Designing a minibinder against the toxin HigB-2

HigB-2 is the toxin of a bacterial toxin-antitoxin pair.

Target sequence: MTREFIGLPEFLNRWYKAGLNDNDLCELELYLCKYPEKGVLIKGTDGLRKIRWKRESKGKSGGMRVLYVDFLYFEKIYLISVYTKSDKANISNREKKDIKKLIELLKNELERKRIK

Starting binder, a helical protein of 94 residues: MSEDERIDKIIDLLADLAKEASEVSEEVENFILSLVVSVVFEKDDLQDKAETIEMRLREMEEHADKENGKKFKKLNDAWKEILKEIKELEKEEE

Backbone model:
């Protein structure tokens, strides 16, 4: 199964600020290409998935969390955010509502571009 | 207005602008979508992020042909509301 990955500017900014590099991103993308359903689906968001990701360097991973959305029909994955547990412990119900709006917006854009 | 209501307003405005931006620049569309993520998750430097998008929009309007220039002008005018709402949001968090 193939996927095109769309890393929004803020995701990429946070990725590099966390000390992760392009090789780390390639590993994440290869993993998600093979196992797009492996991330835990966050209830109430209609598609946001969270996966724990370790840094490529030597097992001091620190428990990075990657948020992504897999649009299977469009063969596209949006990379949404990356953070540590200390940065953000839980996604609130308010945030889940806002994420649902974001995911619907992304889906509508993919549908619109396909038709055009 | 409450913080939650302001966040809803900002997201709705950004969604409309992302749709309009997709007609002229995928790059600008992606910056707008990225700002939605920031409003939802990471309210760091929202004003700076929004001002950076404003600068990009002004540059694109300046260099656009006649047809696209009208579209960028509409985006620029609407972006003023985004900047206002983000400034108000960051004031409420102080």
């Amino acid at each position: 199964m193939t996927r095109e990955f769309i890393g929004l500017p803020e995701f990429l900014n946070r990725w590099y600020k966390a000390g992760l590099n392009d090789n780390d991103l390639c590993e994440l993308e290869l993993y998600l290409c093979k196992y797009p359903e492996k991330g835990v689906l966050i209830k109430g968001t209609d598609g946001l998935r969270k996966i724990r990701w370790k840094r490529e360097s030597k097992g001091k991973s620190g428990g990075m969390r990657v948020l992504y959305v897999d649009f299977l029909y469009f063969e596209k994955i949006y990379l949404i955010s990356v953070y540590t547990k200390s940065d953000k412990a839980n996604i609130s119900n308010r945030e889940k509502k806002d994420i649902k709006k974001l995911i619907e917006l992304l889906k509508n854009e993919l549908e619109r571009k396909r038709i055009k | 207005m409450s913080e939650d209501e302001r966040i809803d307003k900002i997201i709705d405005l950004l969604a409309d602008l992302a749709k309009e931006a997709s007609e002229v620049s995928e790059e600008v569309e992606n910056f707008i979508l990225s700002l939605v993520v920031s409003v939802v998750f990471e309210k760091d430097d929202l004003q700076d992020k929004a001002e950076t998008i404003e600068m990009r929009l002004r540059e694109m309007e300046e260099h656009a042909d006649k047809e696209n220039g009208k579209k960028f002008k509409k985006l620029n005018d609407a972006w003023k509301e985004i900047l206002k709402e983000i400034k108000e949001l960051e004031k409420e968090e102080e």

The target's site combines nonpolar residues, including Leu8, Pro9, Ile80, Ile99, Leu102, Leu105 and Leu106, with charged ones such as Glu10, Arg14, Arg94, Lys101, Glu109 and Lys113. The binder meets it mainly through its first two helices. All structures and outcomes here are computed, not measured.

The first mutant has tyrosine in place of Glu42, on the binder's second helix, and the calculation shows no real preference. Glutamate forms a salt bridge with the target's Arg14 but sits near the like charge of Glu10. Tyrosine lies against both and keeps the hydrogen bond to the target's Ser81. Losing an attraction and a repulsion together may roughly cancel.

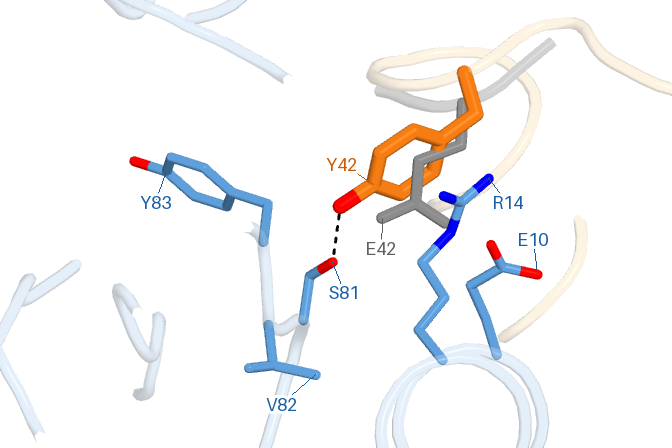
Tyrosine in place of Glu42 near the target's Glu10, Arg14 and Ser81, with the old side chain gray, the new one orange and target residues blue. In every panel, a dashed line is a polar contact in that particular model; the description keeps to bonds found in a majority of the models.

Aspartate in place of Asn30, with phenylalanine in place of Leu33, leaves predicted binding about the same. On the second helix, position 30 shifts from the target's Leu8 to Pro9. The ring at 33 keeps the target's Leu8 and Leu106 but trades Leu105 for Glu109. The starting design remains the best design so far.

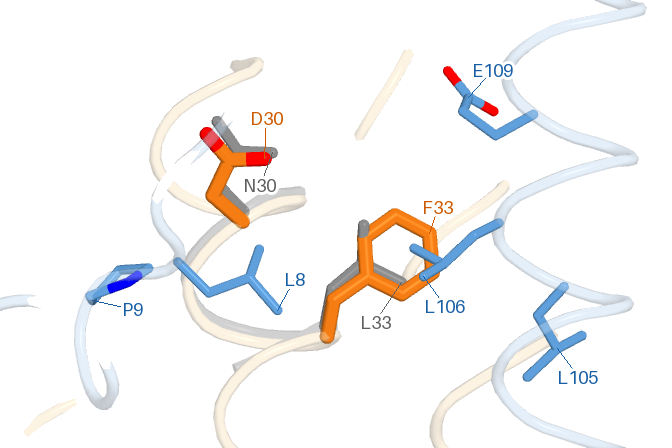
Aspartate at 30 and phenylalanine at 33, with the target's Leu8, Pro9, Leu105, Leu106 and Glu109.

With asparagine in place of Asp4, the calculation is again indifferent. This first-helix residue still rests against the target's Arg94, though a backbone hydrogen bond disappears. Neither that bond nor the negative charge seems essential.

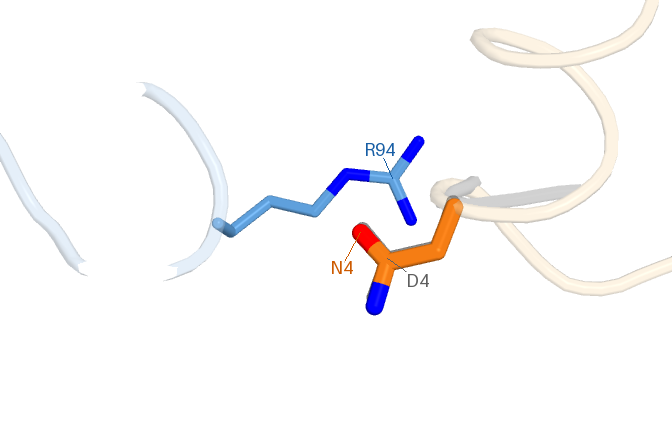
Asparagine in place of Asp4, beside the target's Arg94.

Arginine in place of Glu29, together with methionine in place of Phe31, is strongly disfavored by the calculation. Reversing the charge at 29 gains a salt bridge to the target's Glu109 but turns the one with Lys113 into a like-charge encounter. Methionine loses the ring's contact with the target's Pro9, and the binder's Leu33 slips off the target's Leu8 and Leu105. Either edit could be responsible.

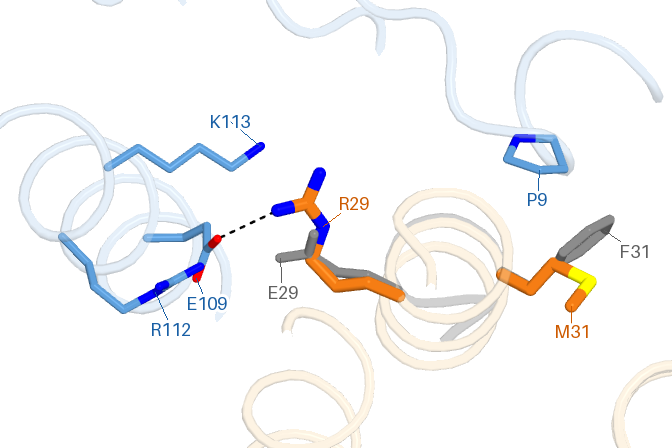
Arginine at 29 and methionine at 31, with the target's Pro9, Glu109 and Lys113.

The next mutant, with threonine in place of Asp8 and methionine in place of Lys49, is predicted to weaken binding. Asp8, on the first helix, forms salt bridges with the target's Arg94 and Lys97, while Lys49, on the third, pairs with the target's Glu10. Both neutral replacements only graze the target. The lost charge pairs are a plausible cause, though their shares cannot be separated.

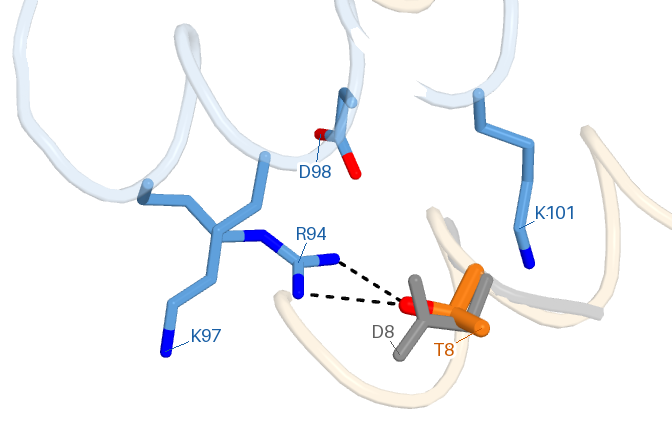
Threonine in place of Asp8, near the target's Arg94, Lys97, Asp98 and Lys101.

Isoleucine in place of Leu75 makes no appreciable difference to the prediction. Neither side chain, on the binder's fourth helix, keeps up any contact with the target, so a conservative swap has little to alter.

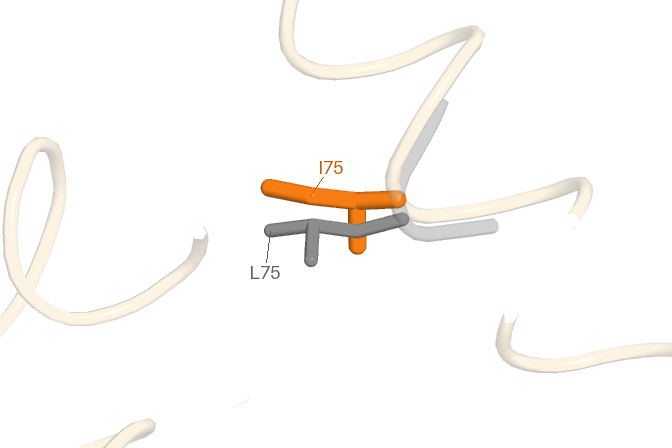
Isoleucine in place of Leu75, with no target residue near enough to draw.

Leucine in place of Glu29 and glycine in place of Leu33 come out about level with the best design so far. Leucine gives up the salt bridge to the target's Lys113 and leans on Glu109, without glutamate's repulsion. Glycine surrenders most of the contact with the target's leucines, while the binder's Ala18 and Ser22 find new contacts with the target's Leu105 and Glu109, respectively. These gains may compensate, but the contacts do not fully explain the tolerance.

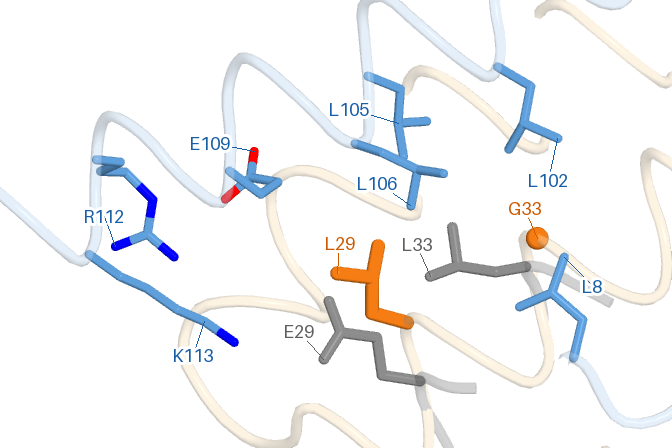
Leucine at 29 and glycine at 33, with the target's Leu8, Leu105, Leu106, Glu109 and Lys113.

Combining histidine in place of Ser22 with arginine in place of Glu29 is predicted to destabilize the complex greatly. On the first helix, histidine exchanges serine's hydrogen bond to the target's Arg112 for contact with Lys113. Arginine again pairs with the target's Glu109 at the expense of the Lys113 bridge. Since leucine was tolerated at 29, losing that bridge is an insufficient explanation. Arginine itself is suspect, but it has not been tried alone.

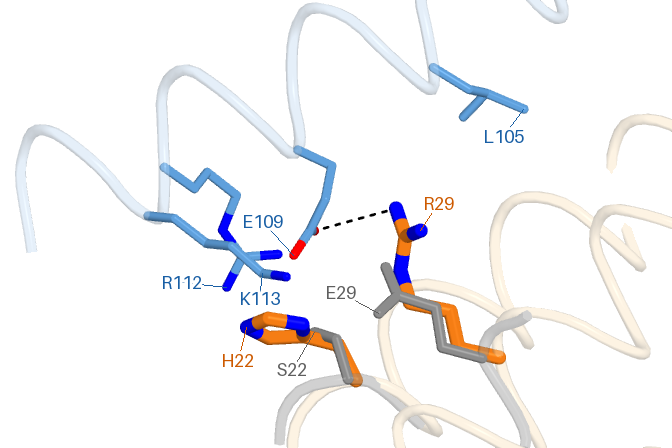
Histidine at 22 and arginine at 29, near the target's Glu109, Arg112 and Lys113.

Glutamate in place of Asp12 has little effect on predicted binding. The longer side chain keeps the charge but loses the salt bridge from the first helix to the target's Lys101, which suggests that this bridge contributes little.

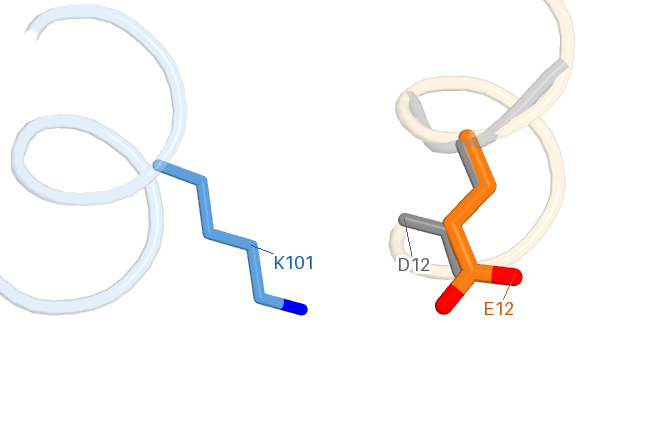
Glutamate in place of Asp12, near the target's Lys101.

A mutant with lysine in place of Phe41 and proline in place of Glu42 is far inferior by the score. It cannot be placed reliably on the target, so its contacts are unknown. Phe41 had nestled among the target's Leu48, Leu67, Ile80 and Ile99, a poor environment for a charge. Proline, lacking a backbone amide hydrogen, could also distort the end of the second helix.

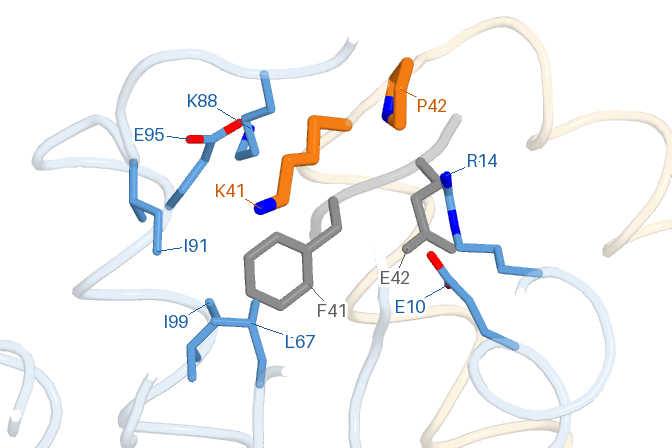
Lysine at 41 and proline at 42, with the target's Glu10, Arg14, Leu67 and Ile99.

Isoleucine in place of Val36, with leucine in place of Phe41, is predicted to strengthen binding. Position 36 stays against the target's Leu102, now with an extra carbon. Leucine leaves the nonpolar cluster that held the phenylalanine and touches the target's Lys88. Fuller packing at 36 or an easier fit at 41 might help, but neither edit is isolated. Both are carried forward in what is now the best design so far.

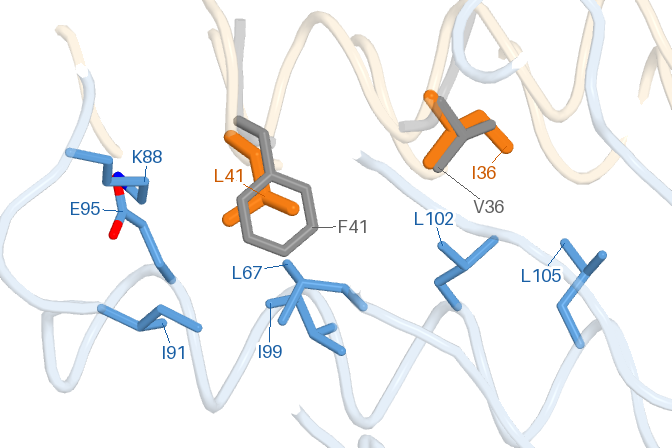
Isoleucine at 36 and leucine at 41, with the target's Leu67, Lys88, Ile99 and Leu102.

On this background, arginine in place of Glu26 is neither favored nor disfavored. Glu26, early in the second helix, no longer has a lasting partner, and arginine reaches the target's Glu4 to form a salt bridge. Exposed charge pairs compete with water, which may be why this one adds so little.

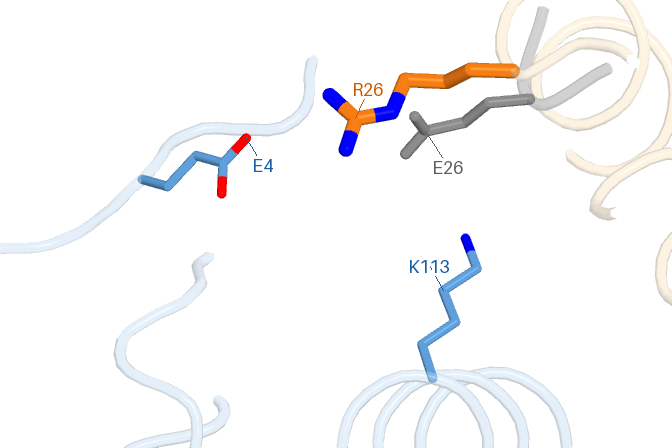
Arginine in place of Glu26, with the target's Glu4 and Lys113.

Predicted binding also holds steady with leucine in place of Ile11 and histidine in place of Asp12. Both positions lose contact with the target's Lys101, although leucine still touches Asp98. The binder's Asp8 picks up a salt bridge to that lysine, perhaps covering the loss.

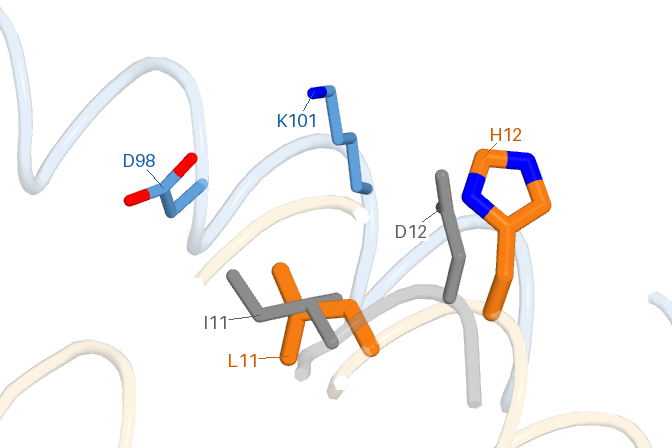
Leucine at 11 and histidine at 12, near the target's Asp98 and Lys101.

Tyrosine in place of Leu33 is favored by the calculation. It keeps the contacts with the target's Leu8, Leu105 and Leu106 and adds Leu102, while the binder's Val40 gains contact with the target's Glu95. The broad ring plausibly covers this leucine patch more fully. Size alone is not a sufficient rule, since phenylalanine and glycine were both neutral here, albeit with other edits and on the starting background. Tyr33 joins Ile36 and Leu41 in the best design so far.

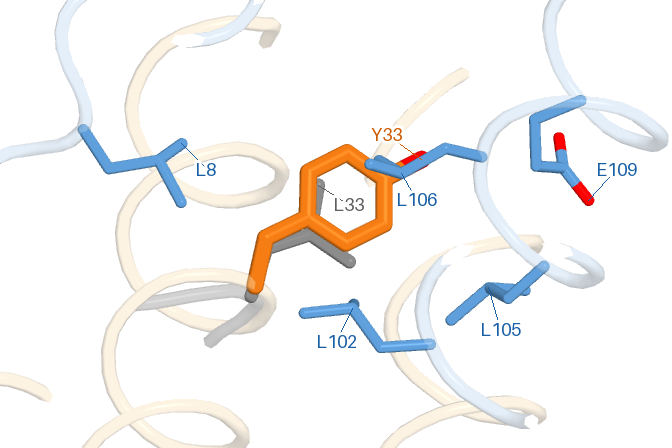
Tyrosine in place of Leu33, among the target's Leu8, Leu102, Leu105 and Leu106.

With leucine in place of Lys43, binding is predicted to weaken sharply. Lysine, in the loop after the second helix, only brushes the target's Glu95, whereas leucine lies against Tyr83, Asp87 and Lys88. Meanwhile the binder's Tyr33 loses the target's Leu102, and its Leu41 loses Glu95. The new contacts may draw the binder out of a better position.

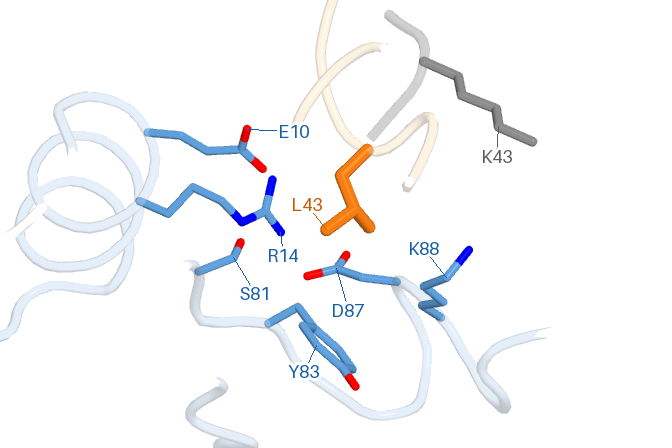
Leucine in place of Lys43 near the target's Tyr83, Asp87 and Lys88, with the old binder overlaid on the new pose.

Glutamate in place of Ser34 is heavily disfavored by the calculation, and no dependable binding arrangement emerges. The small serine, midway along the second helix, fits against the target's Pro9 and hydrogen bonds to the backbone of Glu10. Glutamate is probably too long for this space, and it would bring a negative charge toward that acidic target residue.

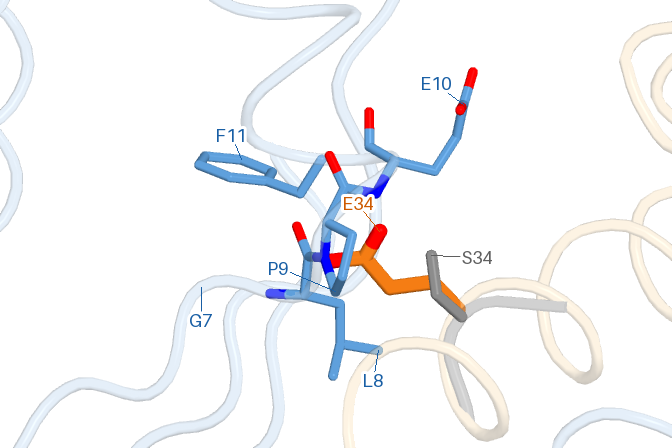
Glutamate in place of Ser34 near the target's Pro9 and Glu10, with the mutant overlaid on the earlier design's pose.

Valine in place of Ile11, paired with leucine in place of Lys43, is inferior by the score. The shorter valine scarcely reaches the target's Asp98 and Lys101. Leucine again meets the target's Tyr83, Asp87 and Lys88, adding a backbone hydrogen bond to Arg14, while the binder's Ala15 loses the target's Leu105. Leucine at 43 was harmful to the prediction alone, so it is the likelier cause, though the drop is milder here.

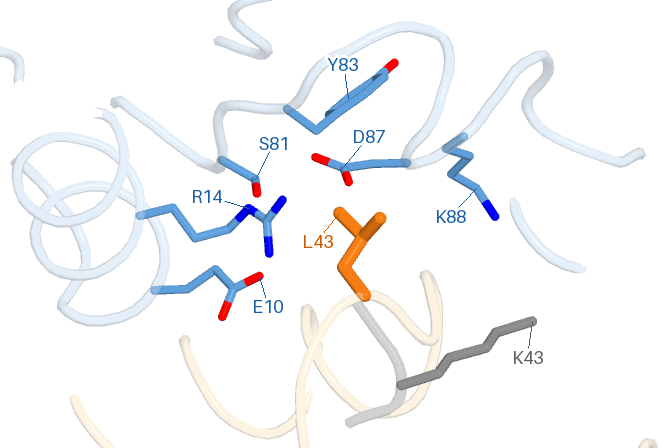
Leucine in place of Lys43 near the target's Arg14, Tyr83, Asp87 and Lys88, with the old binder overlaid on the new pose.

Glycine in place of Glu42 leaves the predicted stability essentially unchanged. The salt bridge to the target's Arg14 and hydrogen bond to Ser81 vanish, but so does the repulsion from Glu10, which now contacts the binder's Val37 and Ser38. As with tyrosine here, gains and losses appear to balance.

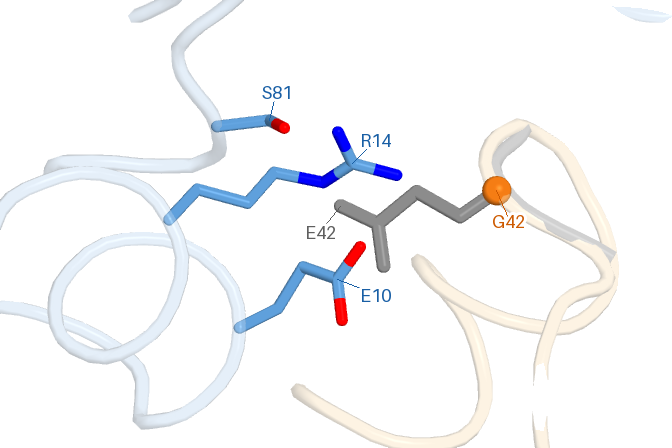
Glycine in place of Glu42, with the target's Glu10, Arg14 and Ser81.

Tyrosine in place of Ser38 is predicted to destabilize the complex. Serine, one helical turn beyond Ser34, makes only slight contact with the target's Glu10, while tyrosine presses against it. The ring may crowd that carboxylate or screen it from water.

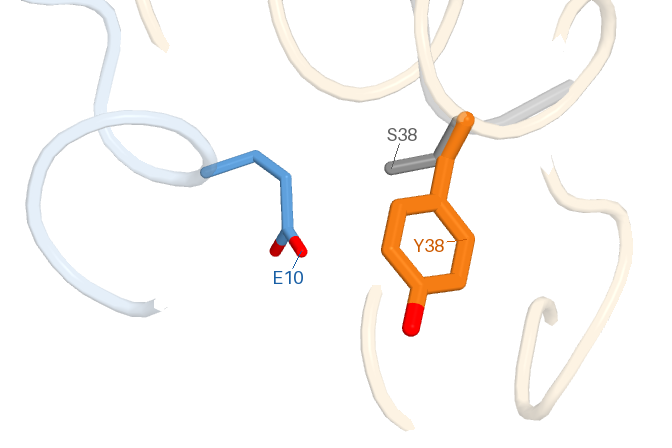
Tyrosine in place of Ser38, beside the target's Glu10.

The best design overall carries Tyr33, Ile36 and Leu41. It is far superior to the starting binder by the score, and its interface is modelled with confidence.

Final sequence: MSEDERIDKIIDLLADLAKEASEVSEEVENFIYSLIVSVVLEKDDLQDKAETIEMRLREMEEHADKENGKKFKKLNDAWKEILKEIKELEKEEE

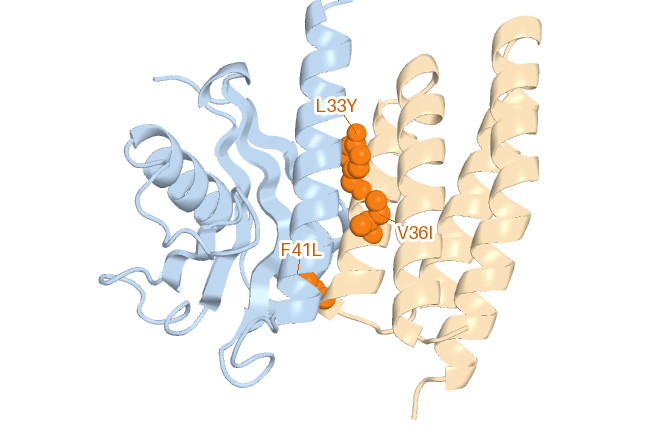
The final complex, with the target pale blue, the binder pale orange and the side chains that differ from the start as orange spheres.

The predictions favor a binder whose second helix covers the target's nonpolar surface. Tyrosine at 33 spans the target's Leu8, Leu102, Leu105 and Leu106. Isoleucine at 36 and leucine at 41, favored as a pair, finish against the target's Leu102 and its Glu95 and Ile99, respectively. The binder's Phe31, Val37 and Val40 extend this face across the target's Pro9, Ile80 and Ile99. Near the target's Glu10, the predictions favor small serines at 34 and 38, with Ser34 bonding to the backbone.

Around this core, the calculation supports keeping Lys43 and, less certainly, the binder's Asp8 and Lys49, which pair with the target's Arg94 and Glu10. Binder positions 4, 12, 26 and 42 are more forgiving. The edits to avoid, by these predictions, are glutamate at 34, tyrosine at 38, leucine at 43, the combination of lysine at 41 with proline at 42, and probably arginine at 29.